Substitutions in a minibinder against a bacterial AcrR family regulator

An arginine on a target loop marks one edge of this site, beside acidic residues and a helical surface rich in leucine and alanine. The target is a bacterial AcrR family transcriptional regulator, possibly just one domain of it, and the binder is a helical protein of 64 residues. All the structures and binding outcomes here are computed predictions, and none is measured.

Target sequence: MRADAKRNVDAVLEAAKTAFTMTGVHTPVREIAAMAGVGTGTLYRHFPLRADLVSAVFRRELDACAEAAAALASTYEPIEALERWLAHYVELLSTKRGLITAMHSDAPTYESLTECFQDPLRPALRLLLDNASRAGLIRPDVETDDLLQGVAALCLLNTAQTQRMVALLVAGLRNAPPGPPSTATRPGR

Starting binder: SDDEKERLIRRLLKLLVRLIKDGNEYAFEVLEELVEQSRGSDSRFSRRIETLAEAVKKRIFGSR

Computed backbone of the complex, before any changes:
């Protein structure tokens, strides 16, 4: 992709993300183009259908979630990095459900949002799990798909308690039980 | 779909069973919450969750 076309696509996706958050996925294309500083013709060349724009915004969020794992791993201790990443994943799942609901009748959008969605997330989660298990903090036998799909199941069952239940699940992976939340004074070694 | 949802729940339950068998109270608390949430639904899916969760409790009772 040429550099100026890439800058236009990035500007459109950022504007679209902002508009979808503030106004909803049906924000007029001319408003998104104006926010991005591009012509509507330029926007239509990149995203002929609204569904194309919605899918591209979600793909950008998916990729950002996958890429965040390395930064979290370098910034935080292994358990905290894992917990923060799973919070991003829960937010991503909530965004996906919101987009599917808002675009309901549009099978191409549904297919795009669900197809191979977890592929880039597996290596991200594997990095975080391996860091924690090598530090002796969690059991080494946690499969990425079990945790990704398990958290997805928690999100489907109850949105009001999802973060608490994810925190409990992560606590269940630990080798040395801290006390119930908060008062651990040192790593489990 | 209900079939996809059921498959995801079964994978979660398999993970919980492994953790509970190792004596993990937090995983048991997640299972209890799943049972409580399933009571608000009348589907075959909800009955399967309750049946599986009760079987897990029976097999693990006293092994914590």
């Amino acid at each position: 992709m040429r550099a100026d076309a890439k800058r236009n696509v990035d500007a459109v996706l950022e504007a679209a993300k902002t508009a979808f958050t503030m106004t909803g996925v049906h924000t007029p294309v001319r408003e998104i183009a104006a926010m991005a500083g591009v012509g509507t013709g330029t926007l239509y060349r990149h995203f002929p259908l609204r569904a194309d724009l919605v899918s591209a915004v979600f793909r950008r969020e998916l990729d950002a979630c996958a890429e965040a794992a390395a930064a979290l791993a370098s910034t935080y201790e292994p358990i905290e990095a894992l917990e923060r990443w799973l919070a991003h994943y829960v937010e991503l799942l909530s965004t996906k459900r919101g987009l599917i609901t808002a675009m309901h009748s549009d099978a191409p959008t549904y297919e795009s949002l669900t197809e191979c969605f977890q592929d880039p997330l597996r290596p991200a989660l594997r990095l975080l799990l391996d860091n924690a298990s090598r530090a002796g903090l969690i059991r080494p036998d946690v499969e990425t798909d079990d945790l990704l799909q398990g958290v997805a199941a928690l999100c489907l069952l109850n949105t009001a308690q999802t973060q608490r239940m994810v925190a409990l699940l992560v606590a269940g992976l630990r080798n040395a039980p801290p006390g119930p939340p908060s008062t651990a004074t040192r790593p489990g070694r | 779909s209900d079939d996809e949802k059921e498959r995801l729940i079964r994978r979660l339950l398999k993970l919980l069973v492994r953790l509970i068998k190792d004596g993990n109270e937090y995983a048991f608390e997640v299972l209890e919450e799943l049972v409580e949430q399933s009571r608000g639904s009348d589907s075959r899916f909800s009955r399967r969750i309750e049946t599986l969760a009760e079987a897990v409790k029976k097999r693990i009772f006293g092994s914590r």

The binder meets the target mainly through its first two helices. Each round makes substitutions in the best design so far, which I call the parent sequence, and is judged against it.

Round one is Tyr26Phe, and the predicted direction for binding is no change. In the binder's second helix, Tyr26 lies against target Leu168, Ala171 and Pro180 and hydrogen bonds to the Gly179 backbone. Phe lacks the hydroxyl and keeps only Ala171, while binder Leu8 picks up target Ala152. That hydrogen bond appears dispensable, and the parent stays.

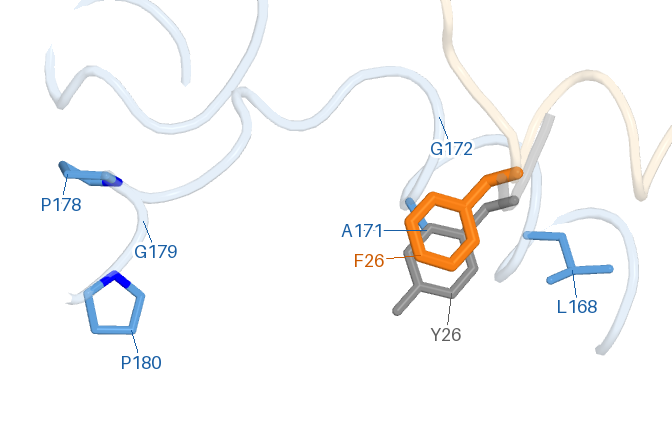
Tyr26Phe near target Leu168, Ala171 and Pro180, with the old side chain gray, the new one orange and target residues blue. Throughout, dashed lines are the polar contacts of just the one model drawn; a bond that most other predictions lack is treated as absent in the text.

With Ile9Gln and Leu12Ala together, the binder's predicted hold loosens dramatically. In the parent's first helix, Ile9 rests on target Ala153 and Leu157, and Leu12 covers Gly150, Ala153 and Leu154. The variant cannot be placed reliably, so its contacts are unknown. Making one side chain polar and truncating the other plausibly strips a hydrophobic patch, though neither can be blamed alone. Both are dropped.

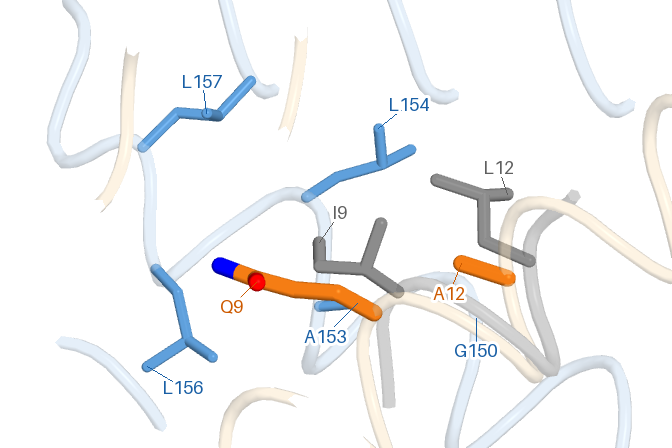
Ile9Gln and Leu12Ala beside target Gly150, Ala153, Leu154 and Leu157.

When it comes to Val30Trp with Gln37Ser, predicted binding gets worse. Both sit in the second helix, where Val30 touches target Leu168 and Gln37 touches Asn158. Again no trustworthy bound arrangement emerges. Tryptophan may be too bulky for a valine's space, or serine too short to reach, and the pair cannot tell us which. The parent stands.

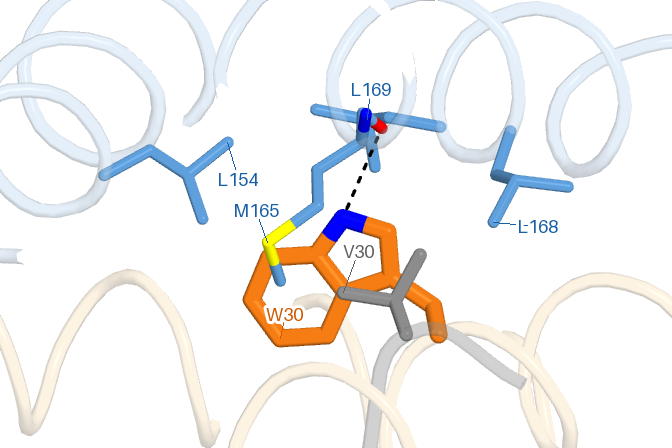
Val30Trp among target Leu154, Met165, Leu168 and Leu169.

With Tyr26Glu, the modelled complex seems just as tightly bound. Glutamate still touches target Leu168 and Ala171, but gives up Pro180 and the hydrogen bond to Gly179. Since both a plain ring and an acid can stand in, I read this as a tolerant edge position. Tyr26 stays.

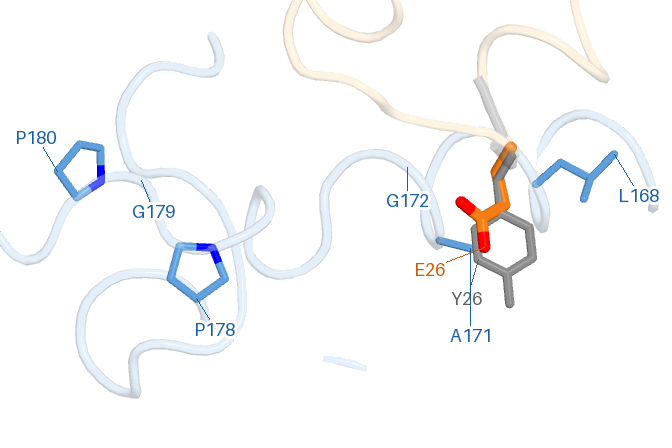
Tyr26Glu next to target Leu168, Ala171 and Pro180.

Glu33Leu is predicted to give a better binder than the parent sequence. Glu33, in the second helix, contacts only target Met165. Leucine keeps that contact and adds Arg164, and binder Lys5 now reaches target Leu156. Methionine and the carbon stem of arginine offer a greasy surface, which probably suits leucine better than a carboxylate. Leu33 is carried forward.

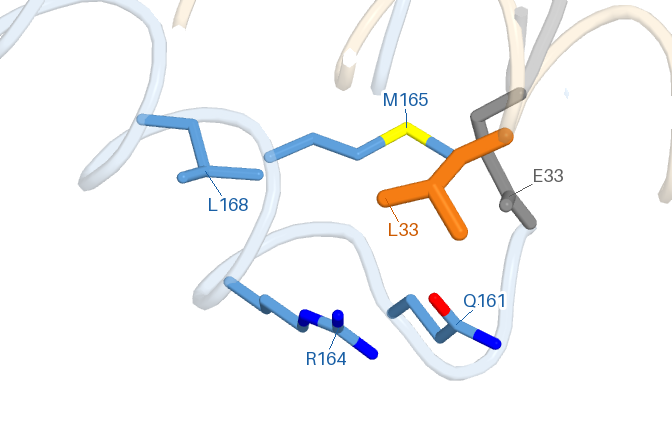
Glu33Leu beside target Arg164 and Met165.

For Leu8Tyr, the expected direction for binding is upward. In the current parent, first-helix Leu8 touches target Gln149, Ala153 and Leu156. Tyrosine keeps the first two and trades Leu156 for Ala152. Binder Ser1 also gains a backbone hydrogen bond to target Tyr110, and binder Arg11 settles against Asp146. Neighbouring alanines leave a shallow surface that a flat ring may cover well. Tyr8 joins the parent.

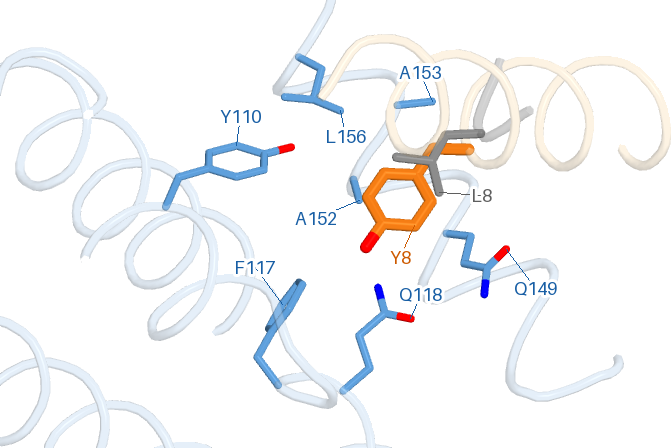
Leu8Tyr with target Gln149, Ala152, Ala153 and Leu156.

With Glu4Tyr and Leu34Phe, the computed hold on the target tightens. Near the start of the first helix, Glu4 hydrogen bonds to target Tyr110, whereas Tyr4 finds no lasting partner. In the second helix, Phe34 keeps leucine's contacts with target Leu154 and Leu157 and exchanges Met165 for Ala153.

Elsewhere, binder Lys14 gains a salt bridge to target Asp146 and binder Leu15 reaches Leu147, while the Ser1 hydrogen bond and Ile9's contact with Leu157 disappear. The larger ring may fill the hydrophobic space better, but this round alone cannot divide the credit. Both substitutions are kept.

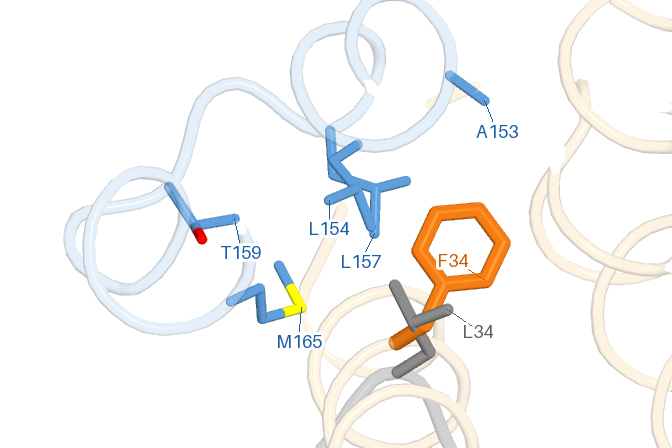
Leu34Phe among target Ala153, Leu154, Leu157 and Met165.

As for Ser41Lys, predicted binding stays where it was. Ser41, in the loop after the second helix, only grazes target Leu157. Lysine lies along that residue and hydrogen bonds to its backbone. The new contacts bring no evident benefit, perhaps because pinning a flexible side chain has its own cost. It is not kept.

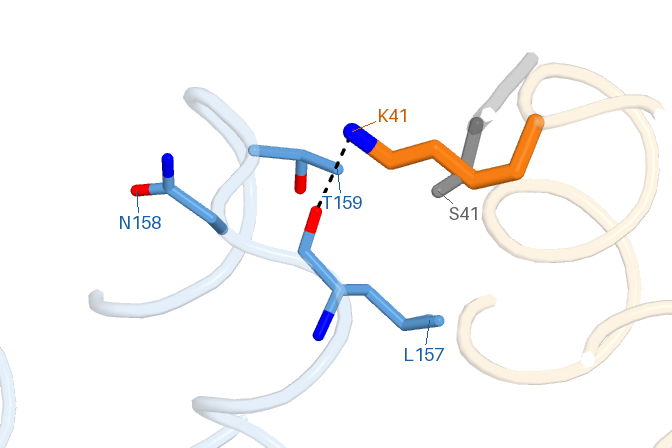
Ser41Lys near target Leu157, Asn158 and Thr159.

With Arg7Glu and Ser41Lys combined, the modelled complex seems about as tightly bound as the parent's. Lys41 repeats its contacts with target Leu157, and first-helix position 7 just brushes Gln149 with either charge. Binder Arg18 loses its salt bridge to target Asp141. Reversing a charge this peripheral appears to matter little, and neither substitution is adopted.

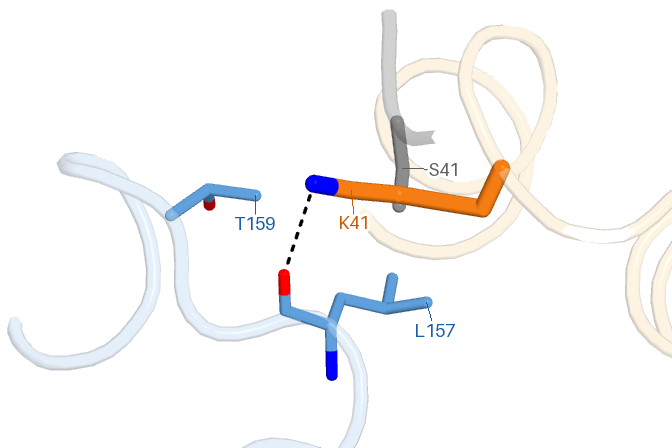
Ser41Lys beside target Leu157 and Thr159.

Leu33Met is likely on par with the parent sequence in predicted binding. Methionine keeps leucine's contacts with target Arg164 and Met165 and extends to Gln161. Taken with Glu33Leu, this suggests that nonpolar character matters more here than exact shape. Leu33 remains.

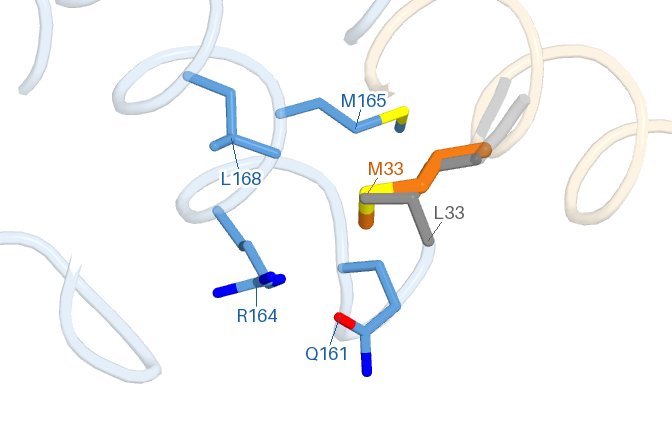
Leu33Met with target Gln161, Arg164 and Met165.

Tyr4Glu restores the original residue, and predicted binding moves neither up nor down. Glutamate recovers the hydrogen bond to target Tyr110 that tyrosine lacks, and Ser1's returns too, while binder Arg18 loses its bridge to Asp141. Because this variant has Phe34 without Tyr4, it points to Leu34Phe as the source of the earlier gain. The parent keeps Tyr4.

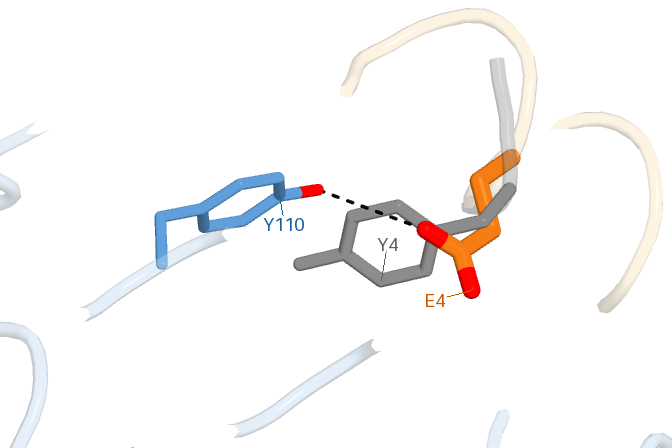
Tyr4Glu beside target Tyr110.

With Asp2Phe, the expected hold is essentially unchanged. Neither side chain engages the target consistently from the binder's N-terminal end, although binder Phe34 slips off target Ala153. A hydrophobic ring presumably needs a surface to bury against, and Asp2 stays.

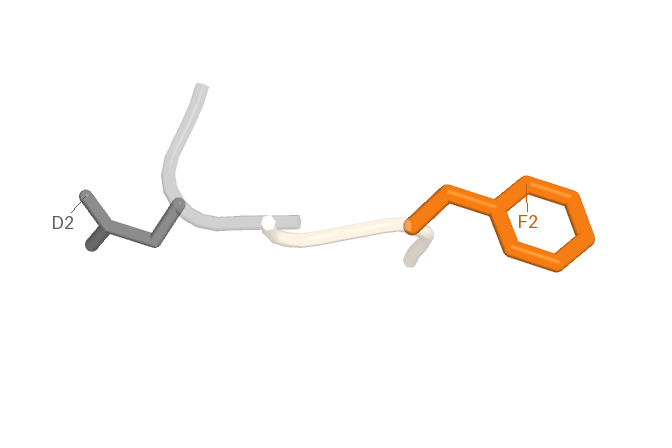
Asp2Phe, with the old binder laid onto the new pose and no target residue close enough to draw.

When it comes to Asn24Asp, computed binding holds level. From the loop between the first two helices, Asn24 touches target Gly172 and hydrogen bonds to its backbone. Aspartate, which lacks the amide donor, stays in contact but loses the bond. That bond seems to contribute little, and the parent is unchanged.

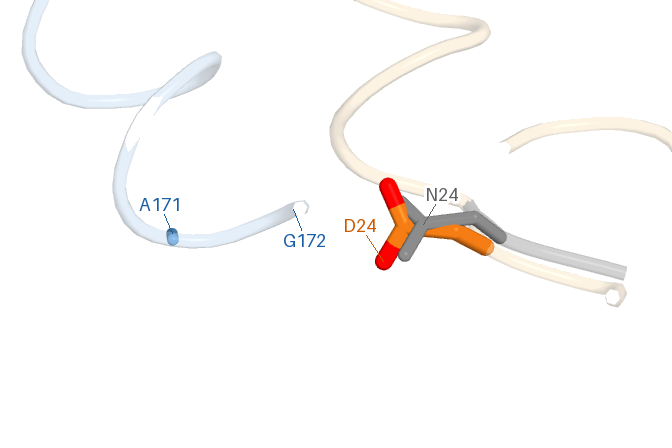
Asn24Asp near target Ala171 and Gly172.

With Leu16Ile, the predicted complex seems no tighter and no looser. Leu16, in the first helix, hardly reaches target Leu169, and isoleucine makes no persistent contact. There is apparently little to lose by moving the branch point, and Leu16 is retained.

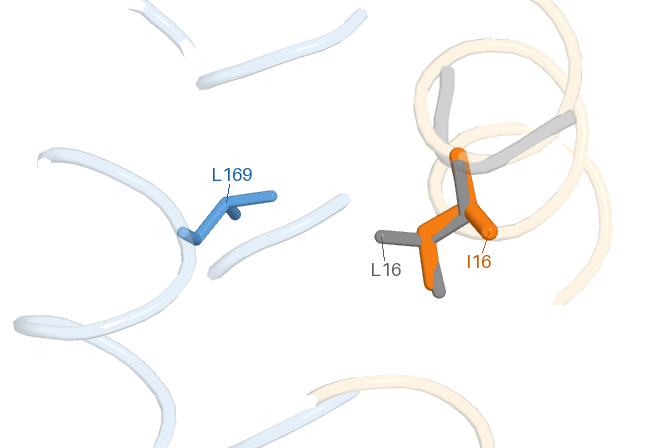
Leu16Ile near target Leu169.

Arg7Glu with Ile9Val is predicted to bind about as well as the parent sequence. Position 7 again only skims target Gln149. Ile9 by now rests on Leu156, while the shorter valine makes glancing contact with it and Ala153. A small nonpolar trim thus looks tolerable, though it says little about glutamine there. Neither is carried forward.

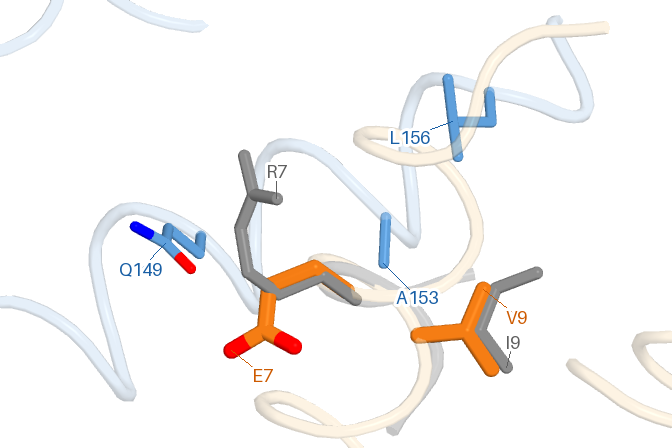
Arg7Glu and Ile9Val with target Gln149, Ala153 and Leu156.

For Glu25Asp, the predicted effect on binding is negligible. At the start of the second helix, neither acid has a stable target partner, so shortening the side chain while keeping its charge probably leaves the interface undisturbed. Glu25 stays.

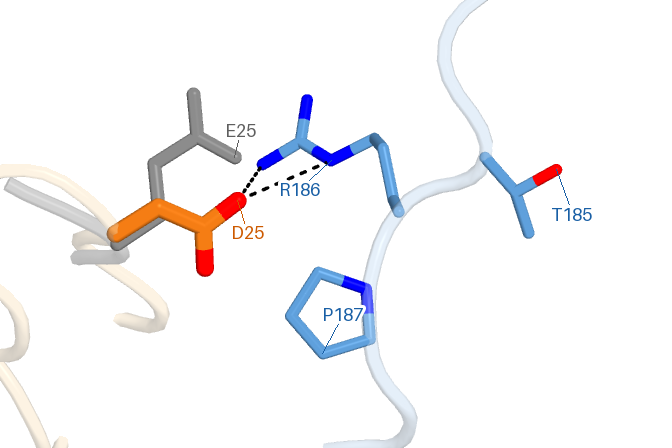
Glu25Asp with target Thr185, Arg186 and Pro187.

The best design overall comes from round seven and carries Glu4Tyr, Leu8Tyr, Glu33Leu and Leu34Phe. It is predicted to bind far better than the starting binder, and its interface is modelled with confidence.

Final binder: SDDYKERYIRRLLKLLVRLIKDGNEYAFEVLELFVEQSRGSDSRFSRRIETLAEAVKKRIFGSR

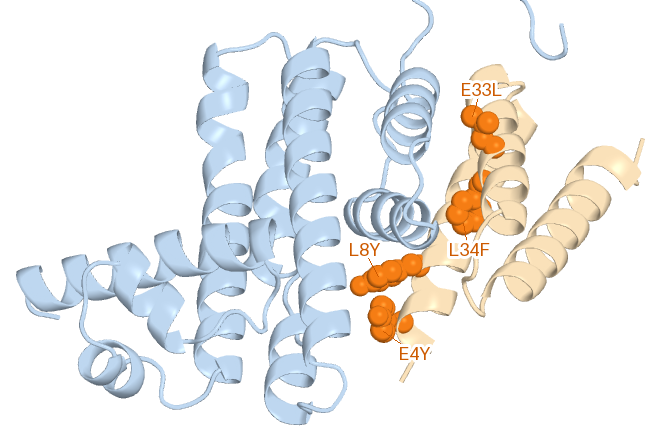
The whole final complex, with the target pale blue, the binder pale orange and side chains that differ from the start as orange spheres.

What the predictions favor for this target is a well-filled hydrophobic centre. That means an aromatic residue at binder position 8, where tyrosine covers target Ala152 and Ala153 and, in the final model, hydrogen bonds to Gln118. It means Phe at 34 against target Leu154 and Leu157, and Leu or Met at 33 against Arg164 and Met165. Binder Ile9, Leu12, Leu15, Leu19 and Val30 complete the nonpolar face.

Around that centre, the models pair binder Arg11 and Lys14 with target Glu143 and Asp146, binder Arg18 with Asp141, binder Asp22 with the loop arginine Arg139, and binder Glu29 with Arg164. Those binder residues are never substituted here, so their individual worth is untested, and the Arg18 bridge can vanish without a clear predicted penalty.

The predictions argue against an acid at binder position 33, against combining a polar residue at 9 with a small one at 12, and against combining bulk at 30 with a short side chain at 37. The substitutions tried at positions 2, 4, 7, 16, 24, 25, 26 and 41 make little predicted difference, even when they add a hydrogen bond, so the models favor fitting the nonpolar centre ahead of adding contacts at the rim.